# Editing a minibinder against a DUF1573 protein

The target is a bacterial DUF1573 domain-containing protein, possibly just one domain of it.

Target sequence: MKRNTLPLFILILGATACTQSAKPKAPESTSIVATDENTKELQESLKDVAEEEKRLAQEAKANMTTMEFSELSHEFGKVMEDTKHLYNFVVKNTGKKPLYIQDVKASCGCTTPKKPEKPIAPGKSDIIAVEFHPKEGQLGRQDKTVTVIANTEPNMVVLNIGADVFKNPGTEGRIATN

Starting binder: GKSVAELIVEVMEALERVSMLIMMFKEMRRKAGPGYGEYRRMLREMIERRIRFYRKVSRRLMRLLERLEAQQ

Structure prediction before any mutation:
Amino acid sequence: MKRNTLPLFILILGATACTQSAKPKAPESTSIVATDENTKELQESLKDVAEEEKRLAQEAKANMTTMEFSELSHEFGKVMEDTKHLYNFVVKNTGKKPLYIQDVKASCGCTTPKKPEKPIAPGKSDIIAVEFHPKEGQLGRQDKTVTVIANTEPNMVVLNIGADVFKNPGTEGRIATN
Amino acid sequence: GKSVAELIVEVMEALERVSMLIMMFKEMRRKAGPGYGEYRRMLREMIERRIRFYRKVSRRLMRLLERLEAQQ
């Protein structure tokens, strides 16, 4: 097997000769001991990170509230393709801190949610407005979701909409071919 | 005590962790976008405070790494 030299060492050779102009200097081995100062500096940095993470968690917890929706689902029933349908989900702040609706996300581009931008005060209500617009050709049973993200525990609520989408019989294409 | 080589590894691991935290808060800032109003201002201040904090820790760790590497 090959004999490997230790990396990063400088050999110091004690020499009695007058020609010691350039000797390989053996470095201390890879076991050079770190100073207490340098070790403590890392420890202080890690402590600062841990304390900041704890502070962030405490701020998040201190700002949490609770919310309640009057309904979690809405049924539009029979609708025509390429028409717009609106429904307002009512959300109430049932806790003691301002309720922030942080995001709303739809499962489909056919569904456009709009959230309040201002916080909802304790005991007050506001709406999550949902527009359902099935496109031409988007026929049959449609079940879509809107995910509401807020400063609550749990931080998500899923709203549902449903519709039975029918072909529009009278505008173009279909009539033109007959 | 631990060796300089061992401490270098630990400092590099700490730098990676802090860099990931900075990237996370930068992504939160990007997603929050520009905005006005009480909630948006509060969120942005929280994010910017954390970015400044972790950048300060990163600079401290980088200086420590440089000193340790000079000892190798």

All structures and outcomes here are computational predictions, not measurements.

## Design 1: M42V

Binder Met42, in the second helix, only grazes target Tyr100. What happens with a shorter, branched valine?

Result: The edit is predicted to be harmless. Val42 makes no lasting contact, and the methionine probably contributed little. The starting design remains the incumbent.

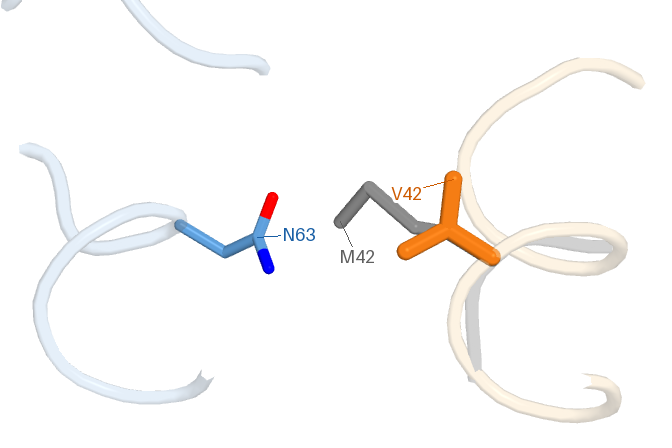
M42V near target Asn63, with the old binder overlaid on the new pose, the old side chain gray, the new one orange and target residues blue. The close-ups each come from a single predicted structure, whose polar contacts are dashed; the text follows the consensus of the predictions, so the two can differ.

## Design 2: L7S + Q71H

Binder Leu7, in the first helix, rests against target Ala34, Asn38, Thr39 and Leu42, while binder Gln71 brushes target Ile32 and Asn38. How do serine and histidine compare?

Result: A predicted loss, so neither edit is kept. Ser7 only skims target Ala34, His71 has no stable partner, and the binder moves. Losing leucine's nonpolar bulk is the likelier cause, although the edits are not tested separately.

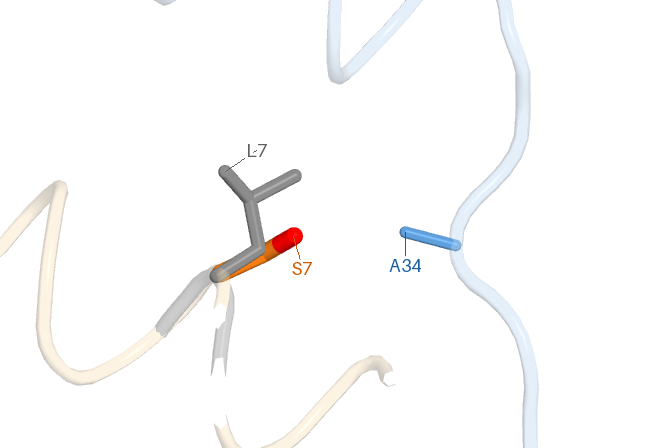
L7S beside target Ala34, with the old binder overlaid on the new pose.

## Design 3: G1M

Gly1, at the binder's tip, lightly touches target Val33. Does giving it a side chain matter?

Result: The modelled interface is about as good as before, and the incumbent stays. Met1 does lie against target Val33, but contact from a presumably flexible chain end seems to be worth little.

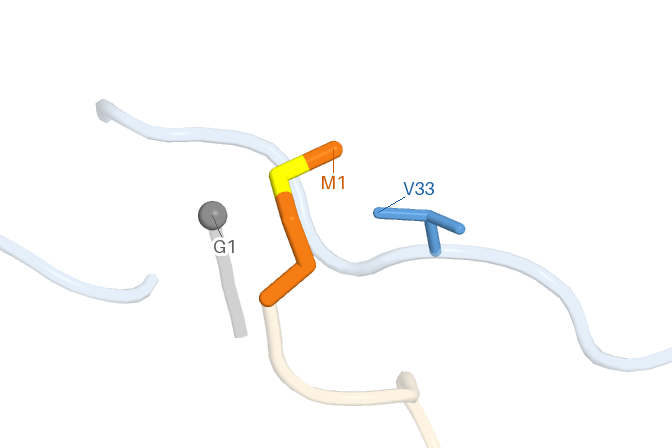
G1M beside target Val33.

## Design 4: R17K + E38A

Binder Arg17, in the first helix, forms a salt bridge with target Glu53. Binder Glu38, in the second, grazes target Pro119. What do lysine and alanine change?

Result: The pair is predicted to be harmless and is not adopted. Lys17 preserves the salt bridge, suggesting that either positive side chain serves, while Ala38 gives up only a marginal contact.

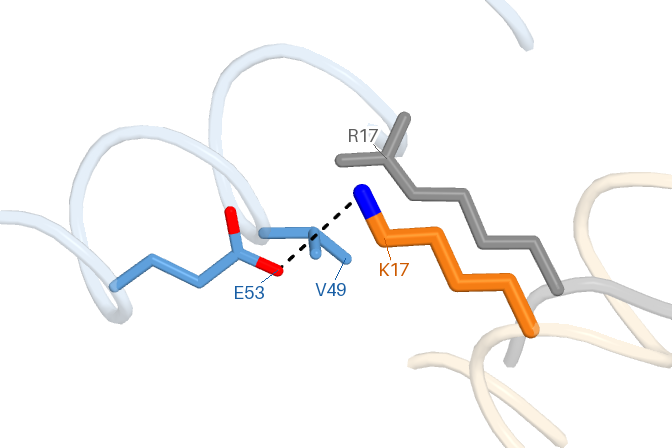
R17K with target Val49 and Glu53.

## Design 5: Y39V

Binder Tyr39, in the second helix, lies against target Tyr100 and Gln102 and hydrogen-bonds to the latter. How does valine fare here?

Result: There is no clear predicted gain or loss, and the incumbent stands. The binder repositions, with Val39 meeting target Tyr100 and Pro119. This nonpolar contact may compensate for the missing hydrogen bond.

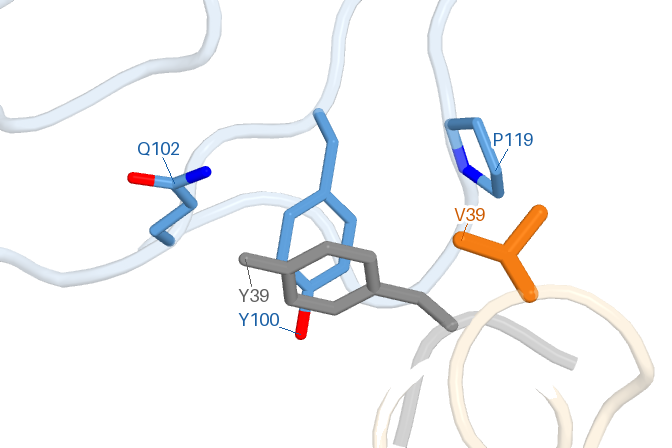
Y39V with target Tyr100, Gln102 and Pro119.

## Design 6: A14K

Binder Ala14, in the first helix, sits just within reach of target Leu42 and Leu46. What does a long, charged lysine do?

Result: This design is predicted to bind worse and is dropped. Lys14 reaches target Leu46, but the binder shifts, separating its Leu7 from target Thr39 and its Phe25 from target Leu56. Lysine is probably too large and polar for this leucine-lined face.

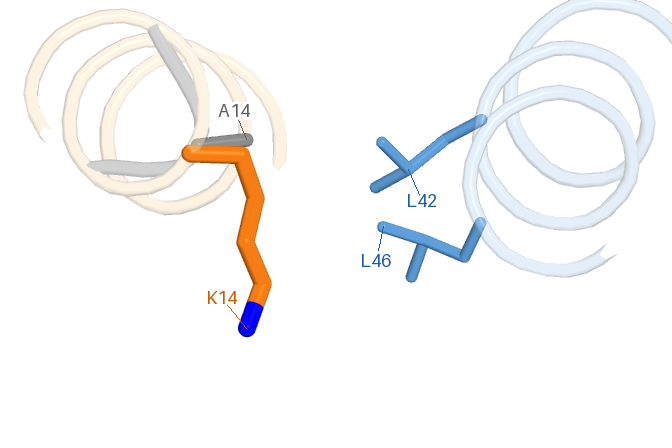
A14K with target Leu42 and Leu46, the old binder overlaid on the new pose.

## Design 7: L64F

Binder Leu64, late in the second helix, nestles against target Asn38, Glu41 and Leu42. What follows from putting an aromatic ring there?

Result: The modelled interface deteriorates, so leucine stays. Phe64 touches the same residues, but the binder moves and loses contacts elsewhere, including that of its Arg60 with target Glu41. The ring probably needs more room than the site offers.

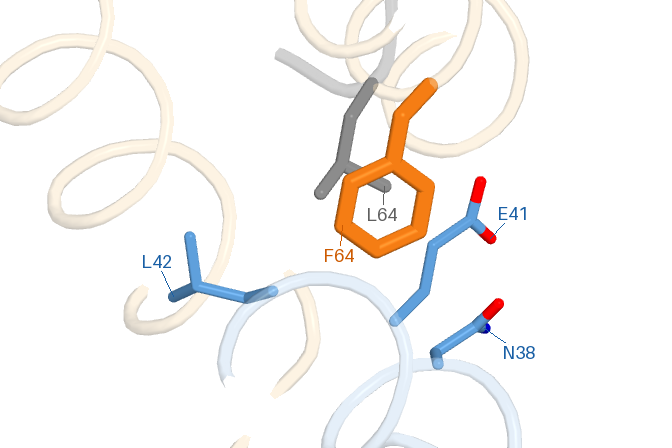
L64F with target Asn38, Glu41 and Leu42.

## Design 8: R50M

Binder Arg50, midway along the second helix, contacts target Glu52 and Leu56 and forms salt bridges with target Glu52 and Glu59. How does an uncharged methionine compare?

Result: A large predicted gain makes this the new incumbent. Met50 keeps only the contact with target Leu56, and the binder settles differently. Its Leu7, Ile8 and Glu10 now meet target Gln43, Leu42 and Leu46 respectively, while its Lys2 and Val4 lose backbone hydrogen bonds to the target.

Salt bridges must repay the cost of stripping water from their charges. Arginine may have fallen short of that, or its length may have prevented a better fit between the helices.

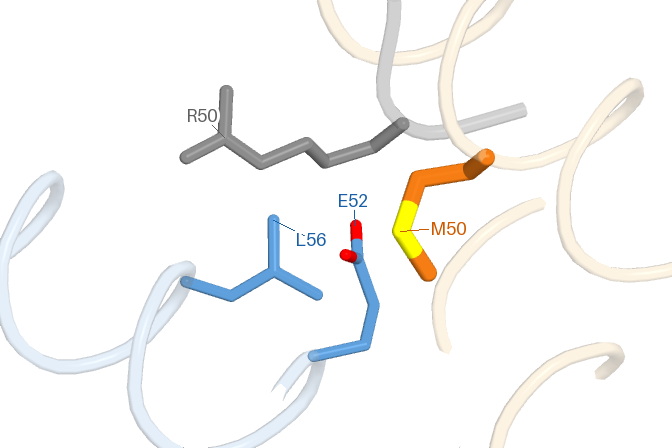
R50M with target Glu52 and Leu56, the old binder overlaid on the new pose.

## Design 9: M12F + Y36L

Binder Met12, in the first helix, brushes target Pro24 and Lys25. In the incumbent, Tyr36 in the binder's connecting loop lies against target Tyr100, Glu117, Lys118 and Pro119, and hydrogen-bonds to the backbone of target Ile101 and Pro116. What do phenylalanine and leucine bring?

Result: The pair is predicted to be very harmful and is discarded. Phe12 meets target Pro24. Leu36 stays against target Glu117 through Pro119, with a backbone hydrogen bond to Glu117, but loses target Tyr100 and the tyrosine's hydrogen bonds. The missing ring and hydroxyl may explain this, though Phe12 could contribute.

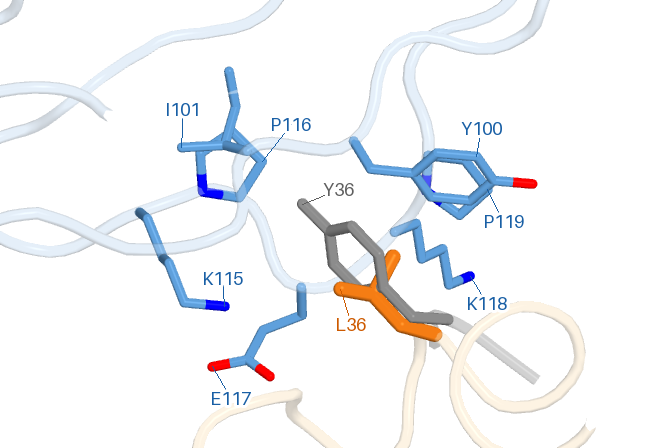
Y36L with target Tyr100, Ile101 and Lys115 through Pro119.

## Design 10: S19A + L21N

In the binder's first helix, Ser19 has no lasting target contact, and Leu21 grazes target Ile10 and Leu56. Do alanine and asparagine make a difference?

Result: The design is inferior by the score and is set aside. Ala19 finds no partner, and Asn21 only skims target Glu53. The first helix slips back toward its starting contacts, losing those gained with R50M. Asparagine's weak preference for helices could matter, but the local contacts explain little.

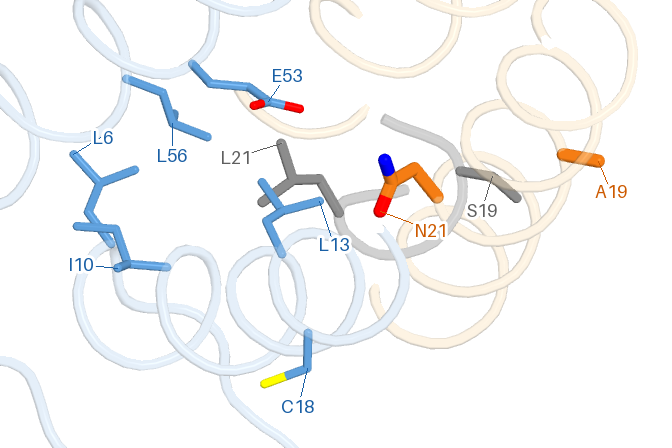
S19A + L21N with nearby target residues, including Ile10, Glu53 and Leu56.

## Design 11: K2Y + Y36L

Binder Lys2, near the chain's start, has no stable partner in the incumbent, while binder Tyr36 contacts target Tyr100 and the loop from Pro116 to Pro119. What happens with tyrosine at position 2 and leucine at 36?

Result: Binding is predicted to be worse, and the incumbent holds. Tyr2 touches target Thr39 and makes a backbone hydrogen bond with target Ala34, but Leu36 disengages. The first-helix contacts gained with R50M also disappear. Either edit could drive this rearrangement.

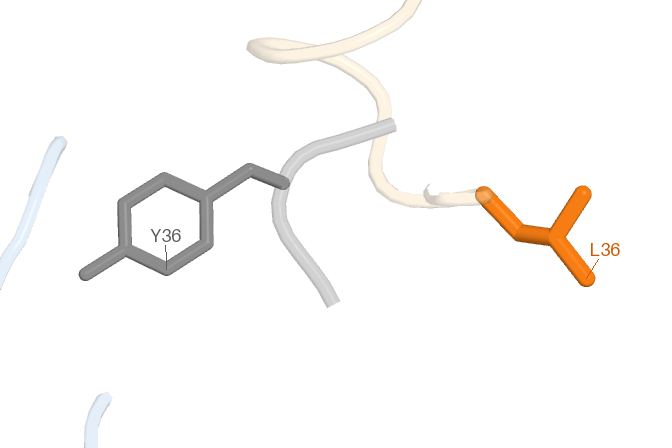
Y36L, with the old binder overlaid on the new pose and no target residue near enough to draw.

## Design 12: L64V

Binder Leu64 still sits against target Asn38, Glu41 and Leu42. What does a smaller nonpolar side chain do there?

Result: The modelled interface deteriorates sharply, and the edit is rejected. Val64 retains target Asn38 and Glu41 but misses Leu42, which binder Leu7 and Ile8 also lose as the binder moves. Since phenylalanine also brings a predicted loss, the site seems to need leucine's particular reach and shape.

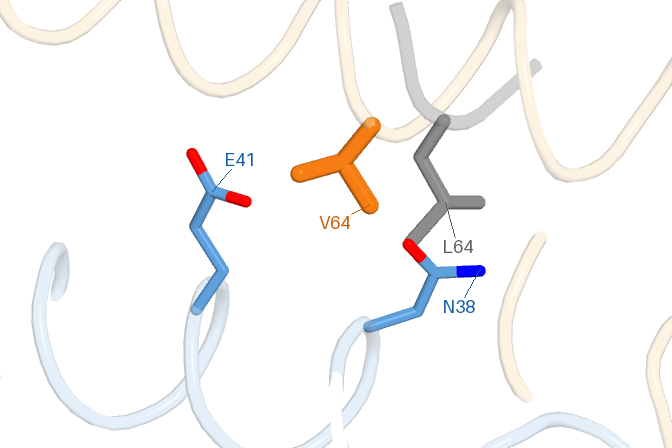
L64V with target Asn38 and Glu41, the old binder overlaid on the new pose.

## Design 13: M50N + F53L

Binder Met50 touches target Leu56. One helical turn along, binder Phe53 covers target Asp48, Val49 and Glu52. How do asparagine and leucine perform?

Result: The pair is predicted to be helpful, and this design becomes the incumbent. Asn50 hydrogen-bonds to target Glu52, while Leu53 keeps the phenylalanine's partners. Binder Val18, Phe25 and Met42 gain contacts with target Val49, Leu56 and Tyr100 respectively. Smaller side chains may let the helices sit closer, though neither edit can be credited alone.

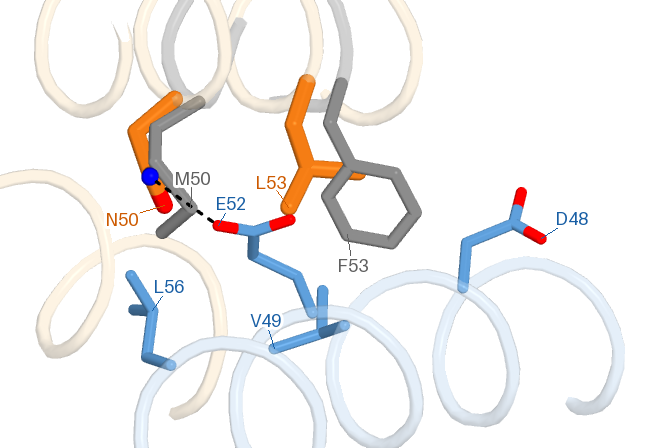
M50N + F53L with target Asp48, Val49, Glu52 and Leu56.

## Design 14: I8V

Binder Ile8, in the first helix, leans on target Leu42. Does removing one carbon matter?

Result: The design is essentially level by the score, so isoleucine stays. Val8 still reaches target Leu42, which probably explains the tolerance.

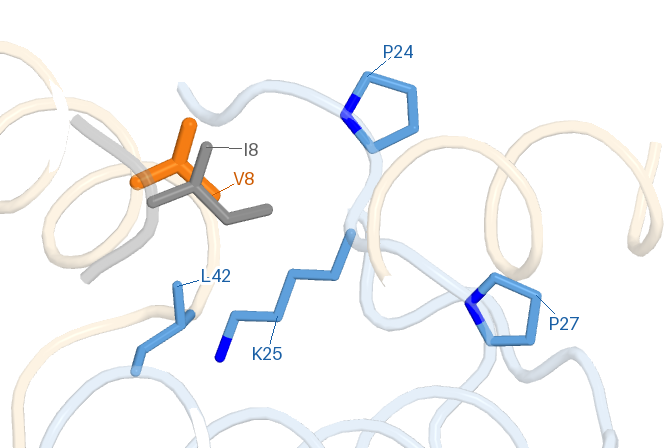
I8V with target Pro24, Lys25, Pro27 and Leu42.

## Design 15: Y36N + M62Y

Binder Tyr36 lies against target Tyr100 and Glu117 through Pro119, hydrogen-bonding to the backbone of target Pro116. Binder Met62, in the second helix, has no lasting target contact. What comes of asparagine and tyrosine in their places?

Result: A large predicted loss leaves the incumbent in place. Neither new residue engages the target, and binder Ile8 and Glu10 slide off target Leu42 and Leu46. Asparagine is probably too small to stand in for the ring, although an indirect effect of Tyr62 remains possible.

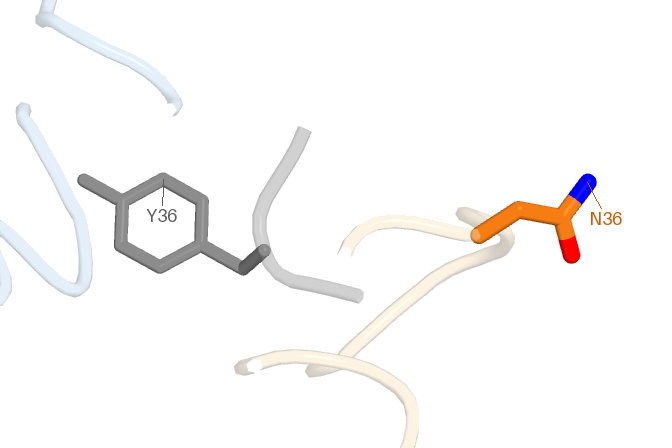
Y36N, with the old binder overlaid on the new pose and no target residue near enough to draw.

## Design 16: F25R + Y36H

Binder Phe25, in the first helix, rests on target Leu56, and binder Tyr36 sits between target Tyr100 and the Pro116 loop. How do arginine and histidine compare?

Result: The design is predicted to bind worse and is not kept. Arg25 still touches target Leu56. His36 contacts target Glu117 through Pro119 and hydrogen-bonds to the Glu117 backbone, but it loses target Tyr100, as does binder Met42. The smaller ring, the charge beside a leucine, or both may be responsible.

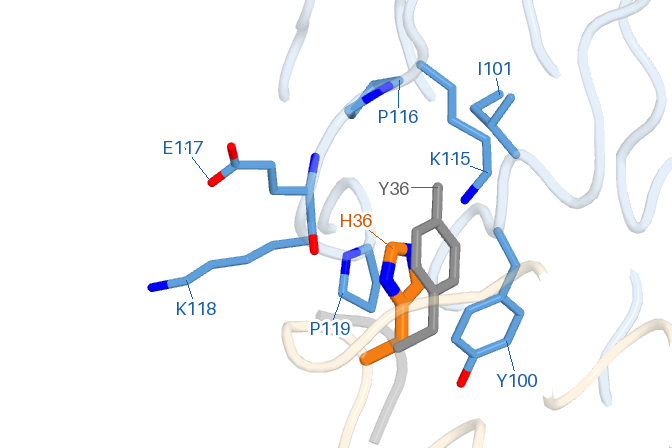
Y36H with target Tyr100, Ile101 and Lys115 through Pro119.

## Design 17: Y36H + R49P

Binder Tyr36 again starts against target Tyr100 and the Pro116 loop. Binder Arg49, in the second helix, forms salt bridges with target Glu52 and Glu59 and lies close to the like-charged target Arg55. What do histidine and proline do together?

Result: They are predicted to be strongly harmful, and the incumbent remains. His36 touches only target Pro119, and Pro49 only target Arg55. Proline removes the salt bridges and tends to disrupt helices, which may compound the loss of tyrosine.

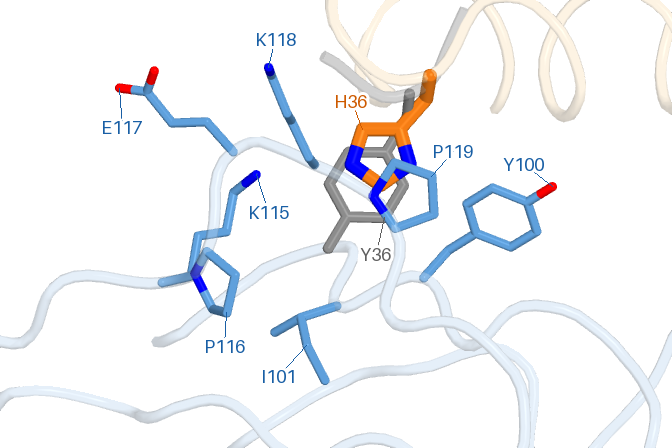
Y36H with target Tyr100, Ile101 and Lys115 through Pro119.

## The final design

Design 13 is the best overall. It differs from the start by R50N + F53L, reached by way of R50M, and is predicted to bind far better, with a confidently modelled interface.

Final binder: GKSVAELIVEVMEALERVSMLIMMFKEMRRKAGPGYGEYRRMLREMIERNIRLYRKVSRRLMRLLERLEAQQ

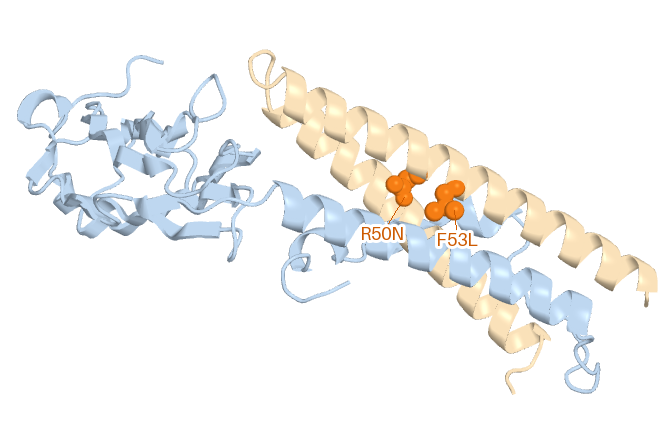
The whole final complex, with the target pale blue, the binder pale orange and side chains that differ from the start as orange spheres.

## What this target wants

The predictions favor well-fitted nonpolar side chains along the target's helix. Binder Leu7, Ile8, Val11 and Leu64 surround target Leu42, while binder Ala14, Val18 and Leu53 meet target Val49. Position 64 prefers leucine to both phenylalanine and valine, whereas position 8 accepts valine. Lysine at 14 is disfavored, and probably serine at 7.

At binder position 50, the predictions favor an uncharged residue over arginine, and the best combination tried is Asn50 with Leu53. Positive charge appears better placed at binder positions 17, 49, 56, 60 and 67, facing the target helix's acidic residues. Lysine can serve at 17, and proline is best avoided at 49.

Finally, the predictions favor tyrosine at binder position 36, with its ring against target Tyr100 and Pro119 and a hydrogen bond to the target's backbone. Every design replacing it brings a predicted loss, though each also carries a second edit. Its neighbor Tyr39 looks more forgiving, at least in the starting design.